Side-chain changes in a minibinder against a putative pre-16S rRNA nuclease

The target was a putative pre-16S rRNA nuclease from Bacteroidota, possibly one domain of it: MGRVLALDIGQKRIGVAVTDPEGIIATGLDTLGVDALFPFLDAYFKEEKIDRIVVGWPVTMRNQPSDAVRYIQPIVKKLRVRYPDIPLEQVDERFTSSLAHRTMLEGGVPLKKRQDKALADRISAVIILQSWMEKKKFERER

The starting binder was: ELKYSEKDAYEIHIEAMKIIKEEPPNKKKLEKMLKLLQEVYDDADNSSPMLFPIIQDIVKAKRLLKKL

Predicted complex (target, then binder):
């Protein structure tokens, strides 16, 4: 079995989360600058078997659909070209940032840590990955 | 340097999930586990892979305790 890797693609930074090889736990792996994504993935995929890439995607865009699509879509296109043998799946991320923030607050995370954008991005990627895992759990259980 | 290894954090997370899922809920076990989860969280740095699962466990335990 291979890991599942999730990306929270932002304009400046990308949050990365992965499962363990058995797909039980989603954990934060890293936060990357956009330019560091492909060098990081090239190196990581040599060392770990990845069965699937999951990308957070805005599913409801009313006034500003192009902002998210403009920077996410080119990266997704590059991912498909560079790793054609790894399936890529999109997951609704509409409330991921808000959920990450509320979870940190309720969990008692101090203000200084909550203001750490790199931490927030990794947590958002974990939430994206957990959402995908829950969806797949329902599909298997019928 | 760290009091809790990543393996310790993983094992504590697994035990937390068991206690959180217990029916009926056990208030004393939850209170004891919440204290342990907070210690693990306080020990971990921001780069720990287990940081967010531990935070999630803390939230779930707190919510259950509020209902009890």
């Amino acid at each position: 079995m291979g890991r599942v890797l999730a990306l929270d693609i932002g304009q400046k930074r990308i949050g990365v989360a992965v499962t363990d090889p058995e797909g039980i736990i989603a954990t934060g792996l890293d936060t990357l600058g956009v330019d560091a994504l492909f060098p990081f993935l090239d190196a990581y995929f040599k060392e770990e078997k990845i069965d699937r890439i999951v990308v957070g995607w805005p599913v409801t865009m009313r006034n500003q659909p192009s902002d998210a699509v403009r920077y996410i879509q080119p990266i997704v296109k590059k991912l498909r070209v560079r790793y054609p043998d790894i399936p890529l799946e999109q997951v609704d991320e509409r409330f991921t940032s808000s959920l990450a923030h509320r979870t940190m607050l309720e969990g008692g995370v101090p203000l200084k840590k909550r203001q750490d954008k790199a931490l927030a991005d990794r947590i958002s990627a974990v939430i994206i990955l957990q959402s995908w895992m829950e969806k797949k759990k329902f599909e298997r259980e019928r | 340097e760290l009091k809790y290894s990543e393996k310790d954090a993983y094992e504590i997370h697994i035990e937390a999930m068991k206690i959180i899922k217990e029916e009926p809920p056990n208030k004393k076990k939850l209170e004891k586990m919440l204290k342990l989860l907070q210690e693990v969280y306080d020990d971990a740095d921001n780069s720990s892979p287990m940081l967010f699962p531990i935070i999630q466990d803390i939230v779930k335990a707190k919510r259950l305790l509020k209902k009890l």

All structures and outcomes here were computed, and none was backed by experiment.

Round 1 made Y10F/N46Q/F52H/I58A in the starting binder, which served as the template, the best design so far. The variant ranked far lower and could not be placed reliably. In the template, Y10 touched target I25, I58 lay against target G107, and N46 hydrogen-bonded to target D116 and R122. F52 rested on the target's T103, I123, V126 and I127, a largely greasy patch that probably suits polar histidine poorly, although no single change could be blamed.

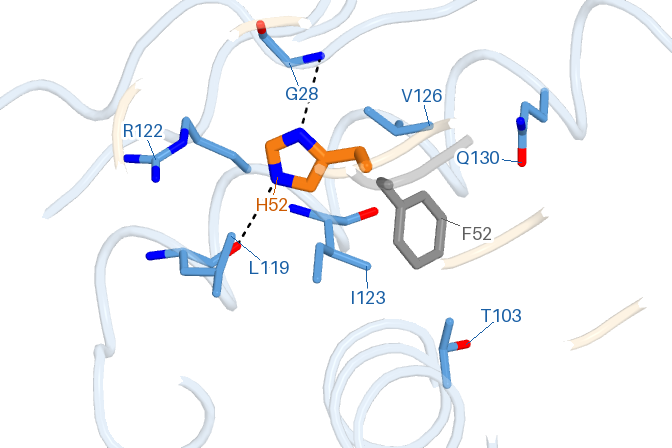
Binder F52H near target T103, I123 and V126, with the old side chain gray, the new one orange and target residues blue. Each close-up shows one of several predicted models, with close polar atoms joined by dashes; the text goes by what most predictions agree on, which may be fewer bonds.

Round 2 tried R63L alone, and the predicted effect was strongly negative. R63 had formed a salt bridge with target E106, which uncharged leucine cannot do. The binding mode became uncertain, suggesting that this charge pair helped hold the binder's third helix in place.

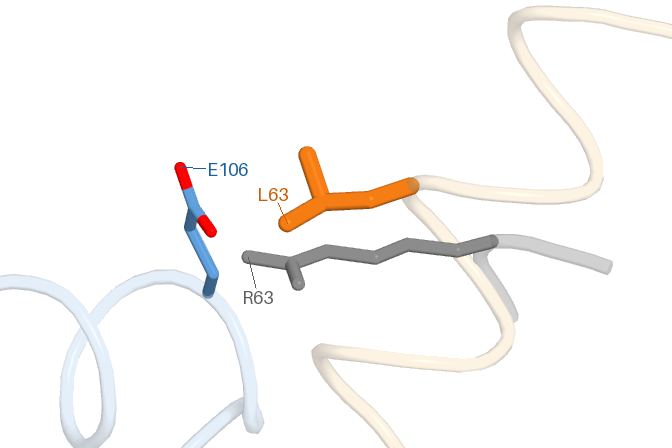
Binder R63L beside target E106.

In round 3, Y10F/V59S/R63M came out behind in the prediction, without a dependable pose. Methionine removed the charge facing target E106, while serine offered less nonpolar surface where V59 had met target T103 and E106. Either could have mattered, as could the hydroxyl removed from Y10.

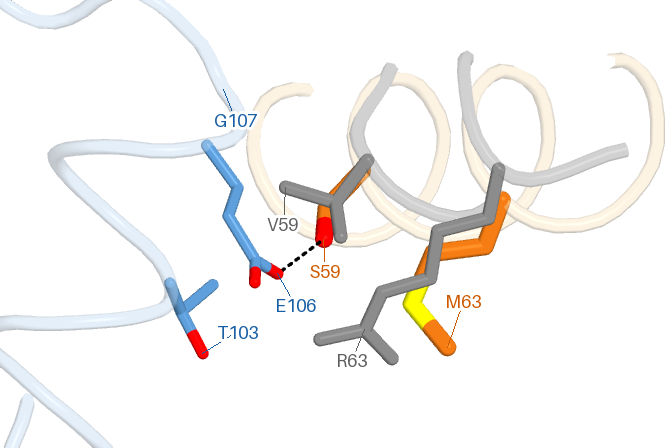
Binder V59S and R63M with target T103, E106 and G107.

Round 4 introduced Y41L, which ranked far higher and became the template. Tyrosine, in the second helix, had leaned on target V109 and P110, whereas leucine kept only V109. Elsewhere, binder A44 and N46 gained hydrogen bonds to target K113, and binder I55 reached target M104. A smaller hydrophobic side chain may have let the surrounding region settle closer to the target.

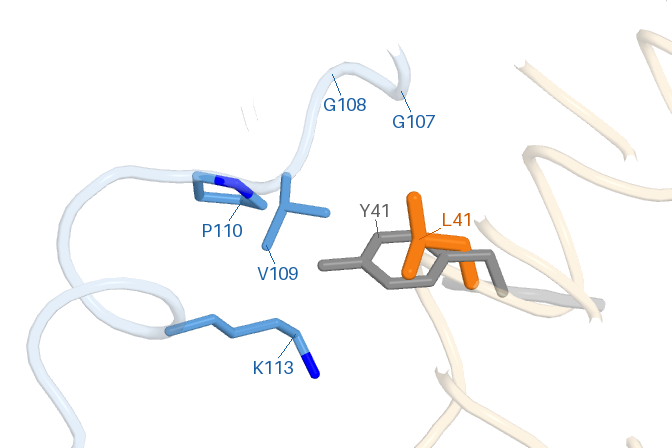
Binder Y41L with target V109, P110 and K113.

N46D/P53F/R63F, in round 5, ranked far lower and left the placement unresolved. It altered N46 within its hydrogen-bond network, put a large ring where P53 had only grazed target I25, A26 and T27, and removed the salt bridge to target E106. Given round 2, that last loss might have been enough.

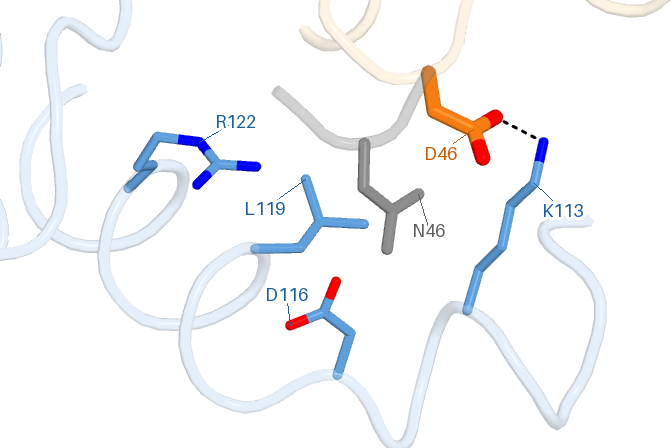
Binder N46D among target K113, D116, L119 and R122.

Round 6 combined N46R/S47D/I55R/R63N, with a strongly negative predicted effect. No trustworthy pose emerged. The changes brought positive charge to a loop near target K113 and R122, added an acid next door, and again gave up the bridge to target E106. They also put arginine where I55 had nestled against target T103, M104 and V109, probably a poor setting for a charge.

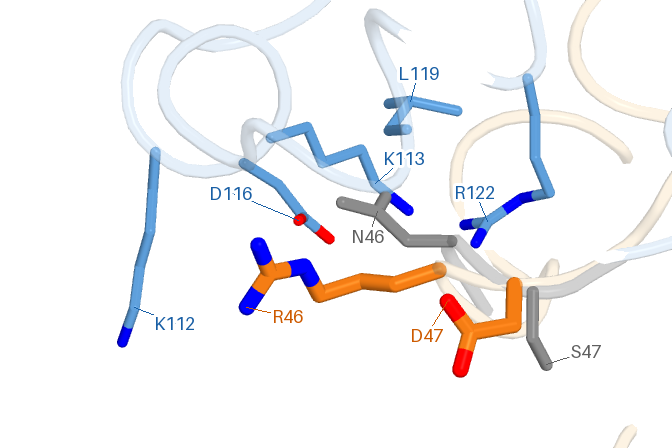
Binder N46R and S47D laid onto the earlier design's pose, near target K112, K113, D116, L119 and R122.

In round 7, E1S/I14M/P53Q/A61I came out ahead in the prediction, and all four changes entered the template. Unlike proline, Q53 lay against target I25 and hydrogen-bonded to the backbone of target A26. Binder positions 1 and 61 made no lasting contact, and position 14 still only brushed target I25. The glutamine was the most visible explanation, but it was not tested alone.

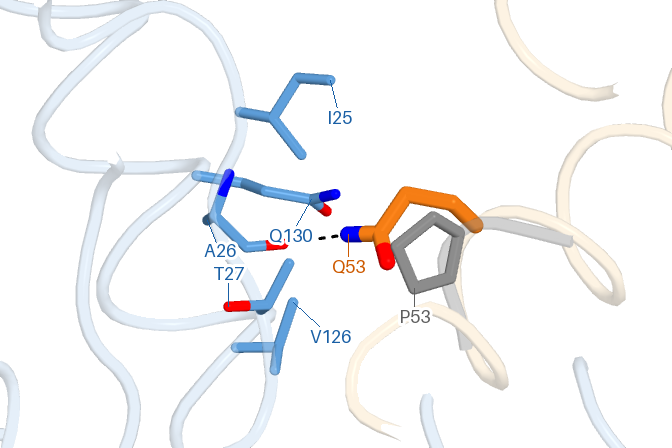
Binder P53Q near target I25, A26 and T27.

Round 8 tested E15S, which ranked about level and was not kept. Neither side chain at this first-helix position engaged the target, so the lost charge apparently mattered little.

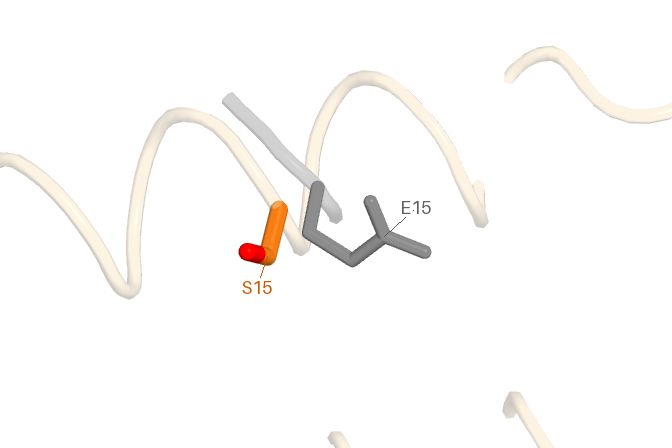
Binder E15S, with no target residue close enough to draw.

With I55Y in round 9, the design fell far behind in the prediction and had no credible placement. Isoleucine had fitted against target T103, M104 and V109. Tyrosine's long, rigid ring and polar tip probably could not be accommodated in the same space.

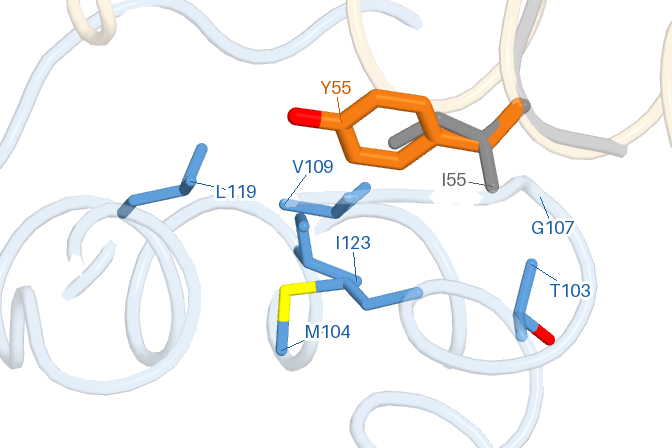
Binder I55Y surrounded by target T103, M104, V109, L119 and I123.

Round 10 made L41M/P49E/M50L/F52L, and the predicted effect was negative. M41 kept target V109 and added G108, while L50 picked up target T27. E49 lost proline's packing on T27 but retained a backbone hydrogen bond with target G28. L52 still reached target I123 and V126 but no longer T103 or I127, so thinner coverage of that patch was a plausible cost.

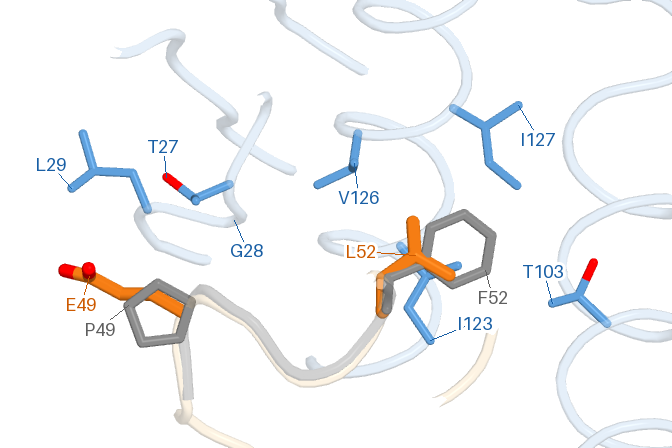
Binder F52L and P49E with target T27, G28, I123 and V126.

P49Q/F52L/Q53S followed in round 11 and ranked lower. Q49 kept the backbone bond and traded target T27 for packing on G28 and L29. L52 shed the same contacts as before, again hinting that leucine was too small. S53 lost both the packing on target I25 and the hydrogen bond to target A26.

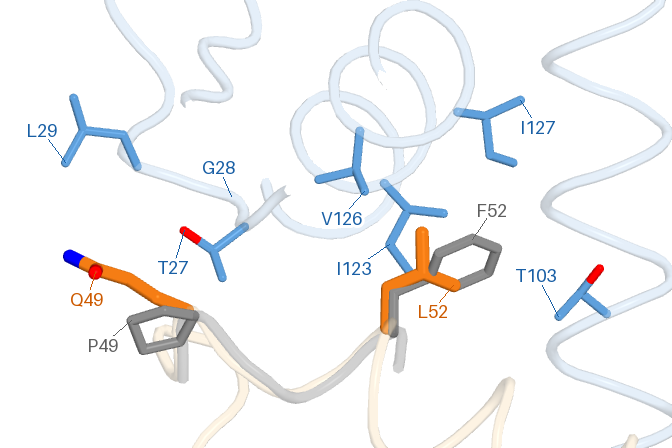
Binder F52L and P49Q with target G28, L29, I123 and V126.

Round 12 tried N46D/Q53N/I61V, which came out about even in the prediction and left the template unchanged. D46 formed a salt bridge with target K113 but sat close to the like charge of target D116, effects that may have cancelled. N53 kept the bond to target A26 without touching I25, and V61 stayed off the interface. Binder V59 gained contact with target T103, while binder L41 lost target V109.

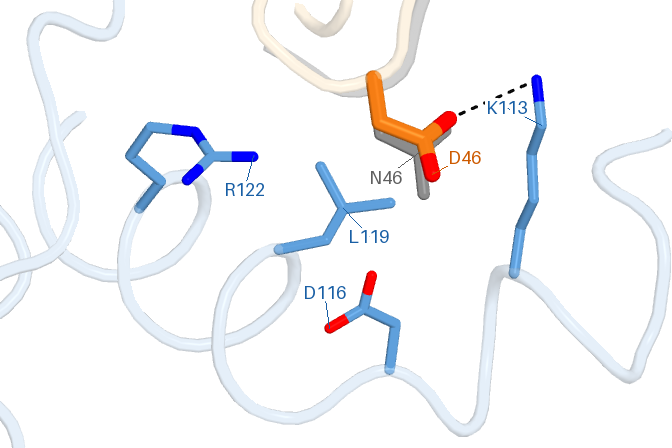
Binder N46D with target K113, D116, L119 and R122.

In round 13, Y10S/S47A/F52H ranked far lower. S10 no longer reached target I25, A47 still only skimmed target R122, and H52 retained just V126 of the target's hydrophobic patch. Binder P49 also lost its bond to target G28, and binder Q53 its packing on I25. The pattern suggested that F52 was an anchor, although the serine at position 10 could have contributed to the drop.

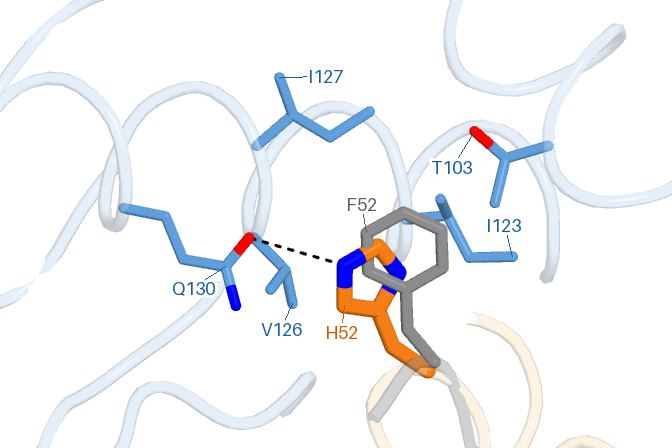
Binder F52H facing target T103, I123, V126 and I127.

For L41D/D45N/I55M/I58M in round 14, the predicted effect was strongly negative, and the pose was undetermined. Aspartate put a charge where leucine had met the nonpolar target V109. Flexible methionines replaced the branched isoleucines that lay against target M104 and G107, and D45 had hardly touched target K113. Disturbed hydrophobic packing was a likely cause, though which change was responsible stayed unclear.

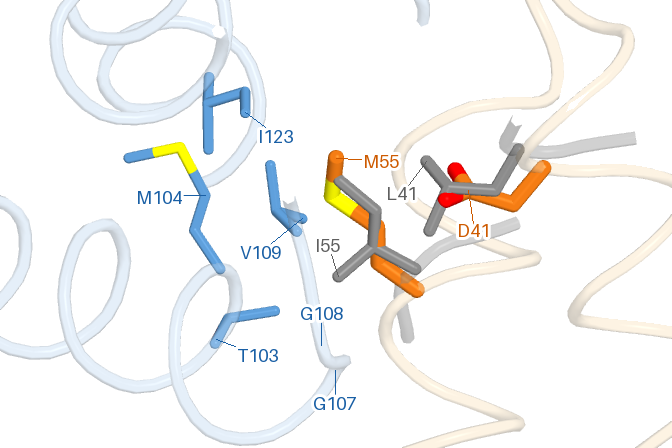
Binder I55M and L41D near target M104, G107 and V109.

Round 15 made S1E/A9K/Y10R, which ranked much like the template and was set aside. Binder positions 1 and 9 stayed clear of the target. R10 lay against target I25 as tyrosine had, presumably through the nonpolar stretch of its long side chain.

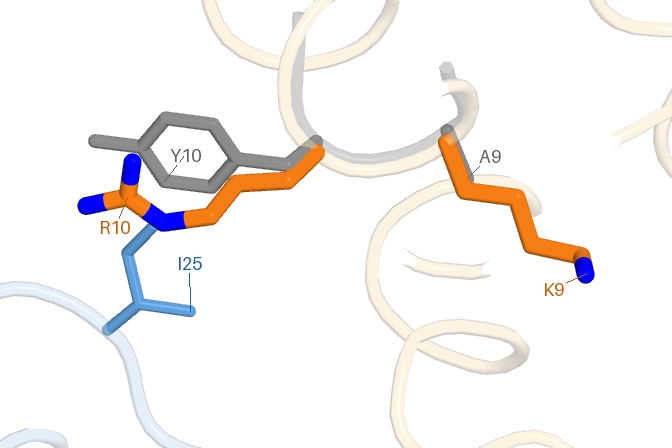
Binder Y10R and A9K near target I25.

Round 16 combined A9K/D45G/Q53N, which came out ahead in the prediction and was carried forward as the template. K9 made no stable contact, and G45 gave up a faint one with target K113. N53 held the bond to target A26 while losing I25, and binder V59 gained packing on target T103. These contacts did not clearly explain the gain. A9K and Q53N had each appeared in neutral rounds, so glycine may have eased the turn into the binder's loop, but it was never isolated.

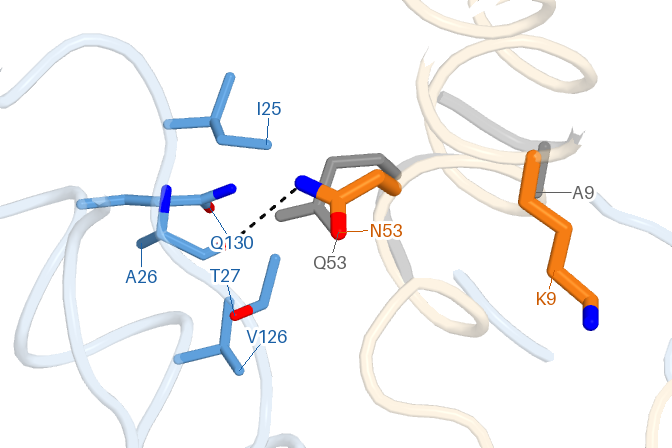
Binder Q53N and A9K with target I25, A26 and T27.

P49A/N53S/R63M, in round 17, ranked lower. A49 preserved the bond to target G28, as expected of a backbone interaction. S53 seemed too short to bond to target A26, and M63 lost the salt bridge to target E106 with nothing in its place.

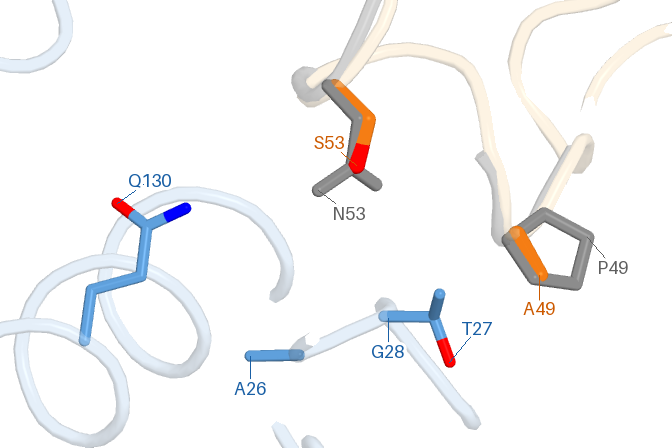
Binder P49A and N53S with target A26, T27 and G28.

Round 18 tested L51M, whose predicted effect was neutral, so leucine stayed. Both side chains rested on target L119, which appeared to accept either hydrophobic shape.

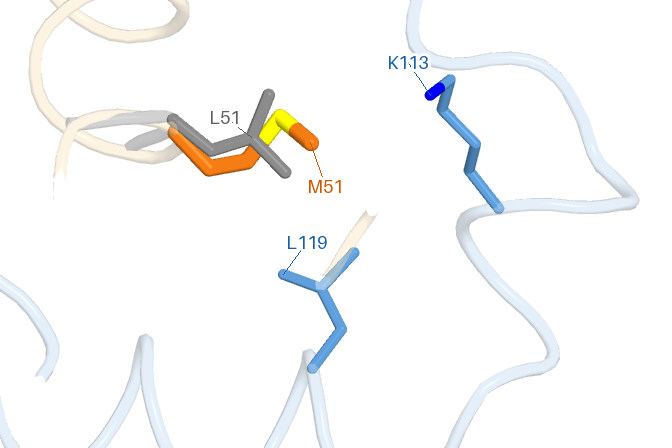
Binder L51M beside target K113 and L119.

The best design was the one from round 16, which ranked far higher than the start and had a confidently predicted interface. It differed from the start by E1S/A9K/I14M/Y41L/D45G/P53N/A61I.

Its sequence was: SLKYSEKDKYEIHMEAMKIIKEEPPNKKKLEKMLKLLQEVLDDAGNSSPMLFNIIQDIVKIKRLLKKL

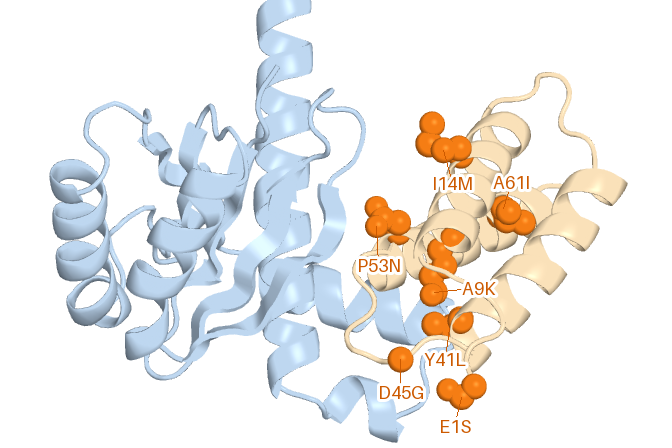
The whole final complex, with the target pale blue, the binder pale orange and the side chains that differ from the start as orange spheres.

The predictions favored a well-fitted hydrophobic center: binder F52 across target T103, I123, V126 and I127, and binder I55 against target T103, M104 and V109. Binder L41 met target V109, with leucine clearly preferred to tyrosine. Leucine or methionine served at binder position 51, and a long side chain, tyrosine or arginine, covered target I25 from position 10. Binder I58 and V59 extended the packing to target G107, T103 and E106.

Around that center, the predictions favored a positive charge at binder position 63 for target E106, and an amide at position 53 for the backbone of target A26. Binder N46 linked target K113, D116 and R122, and aspartate there was tolerated in one combination. Binder Q56 and K62 bonded to target Q130 and the E106 backbone, but were never varied.

The clearest things to avoid were tyrosine at binder position 55 and loss of the charge at 63. On the weaker evidence of combined changes, the predictions also disfavored smaller or polar residues at 52, serine at 53 or 59, and charges at 41 or 55.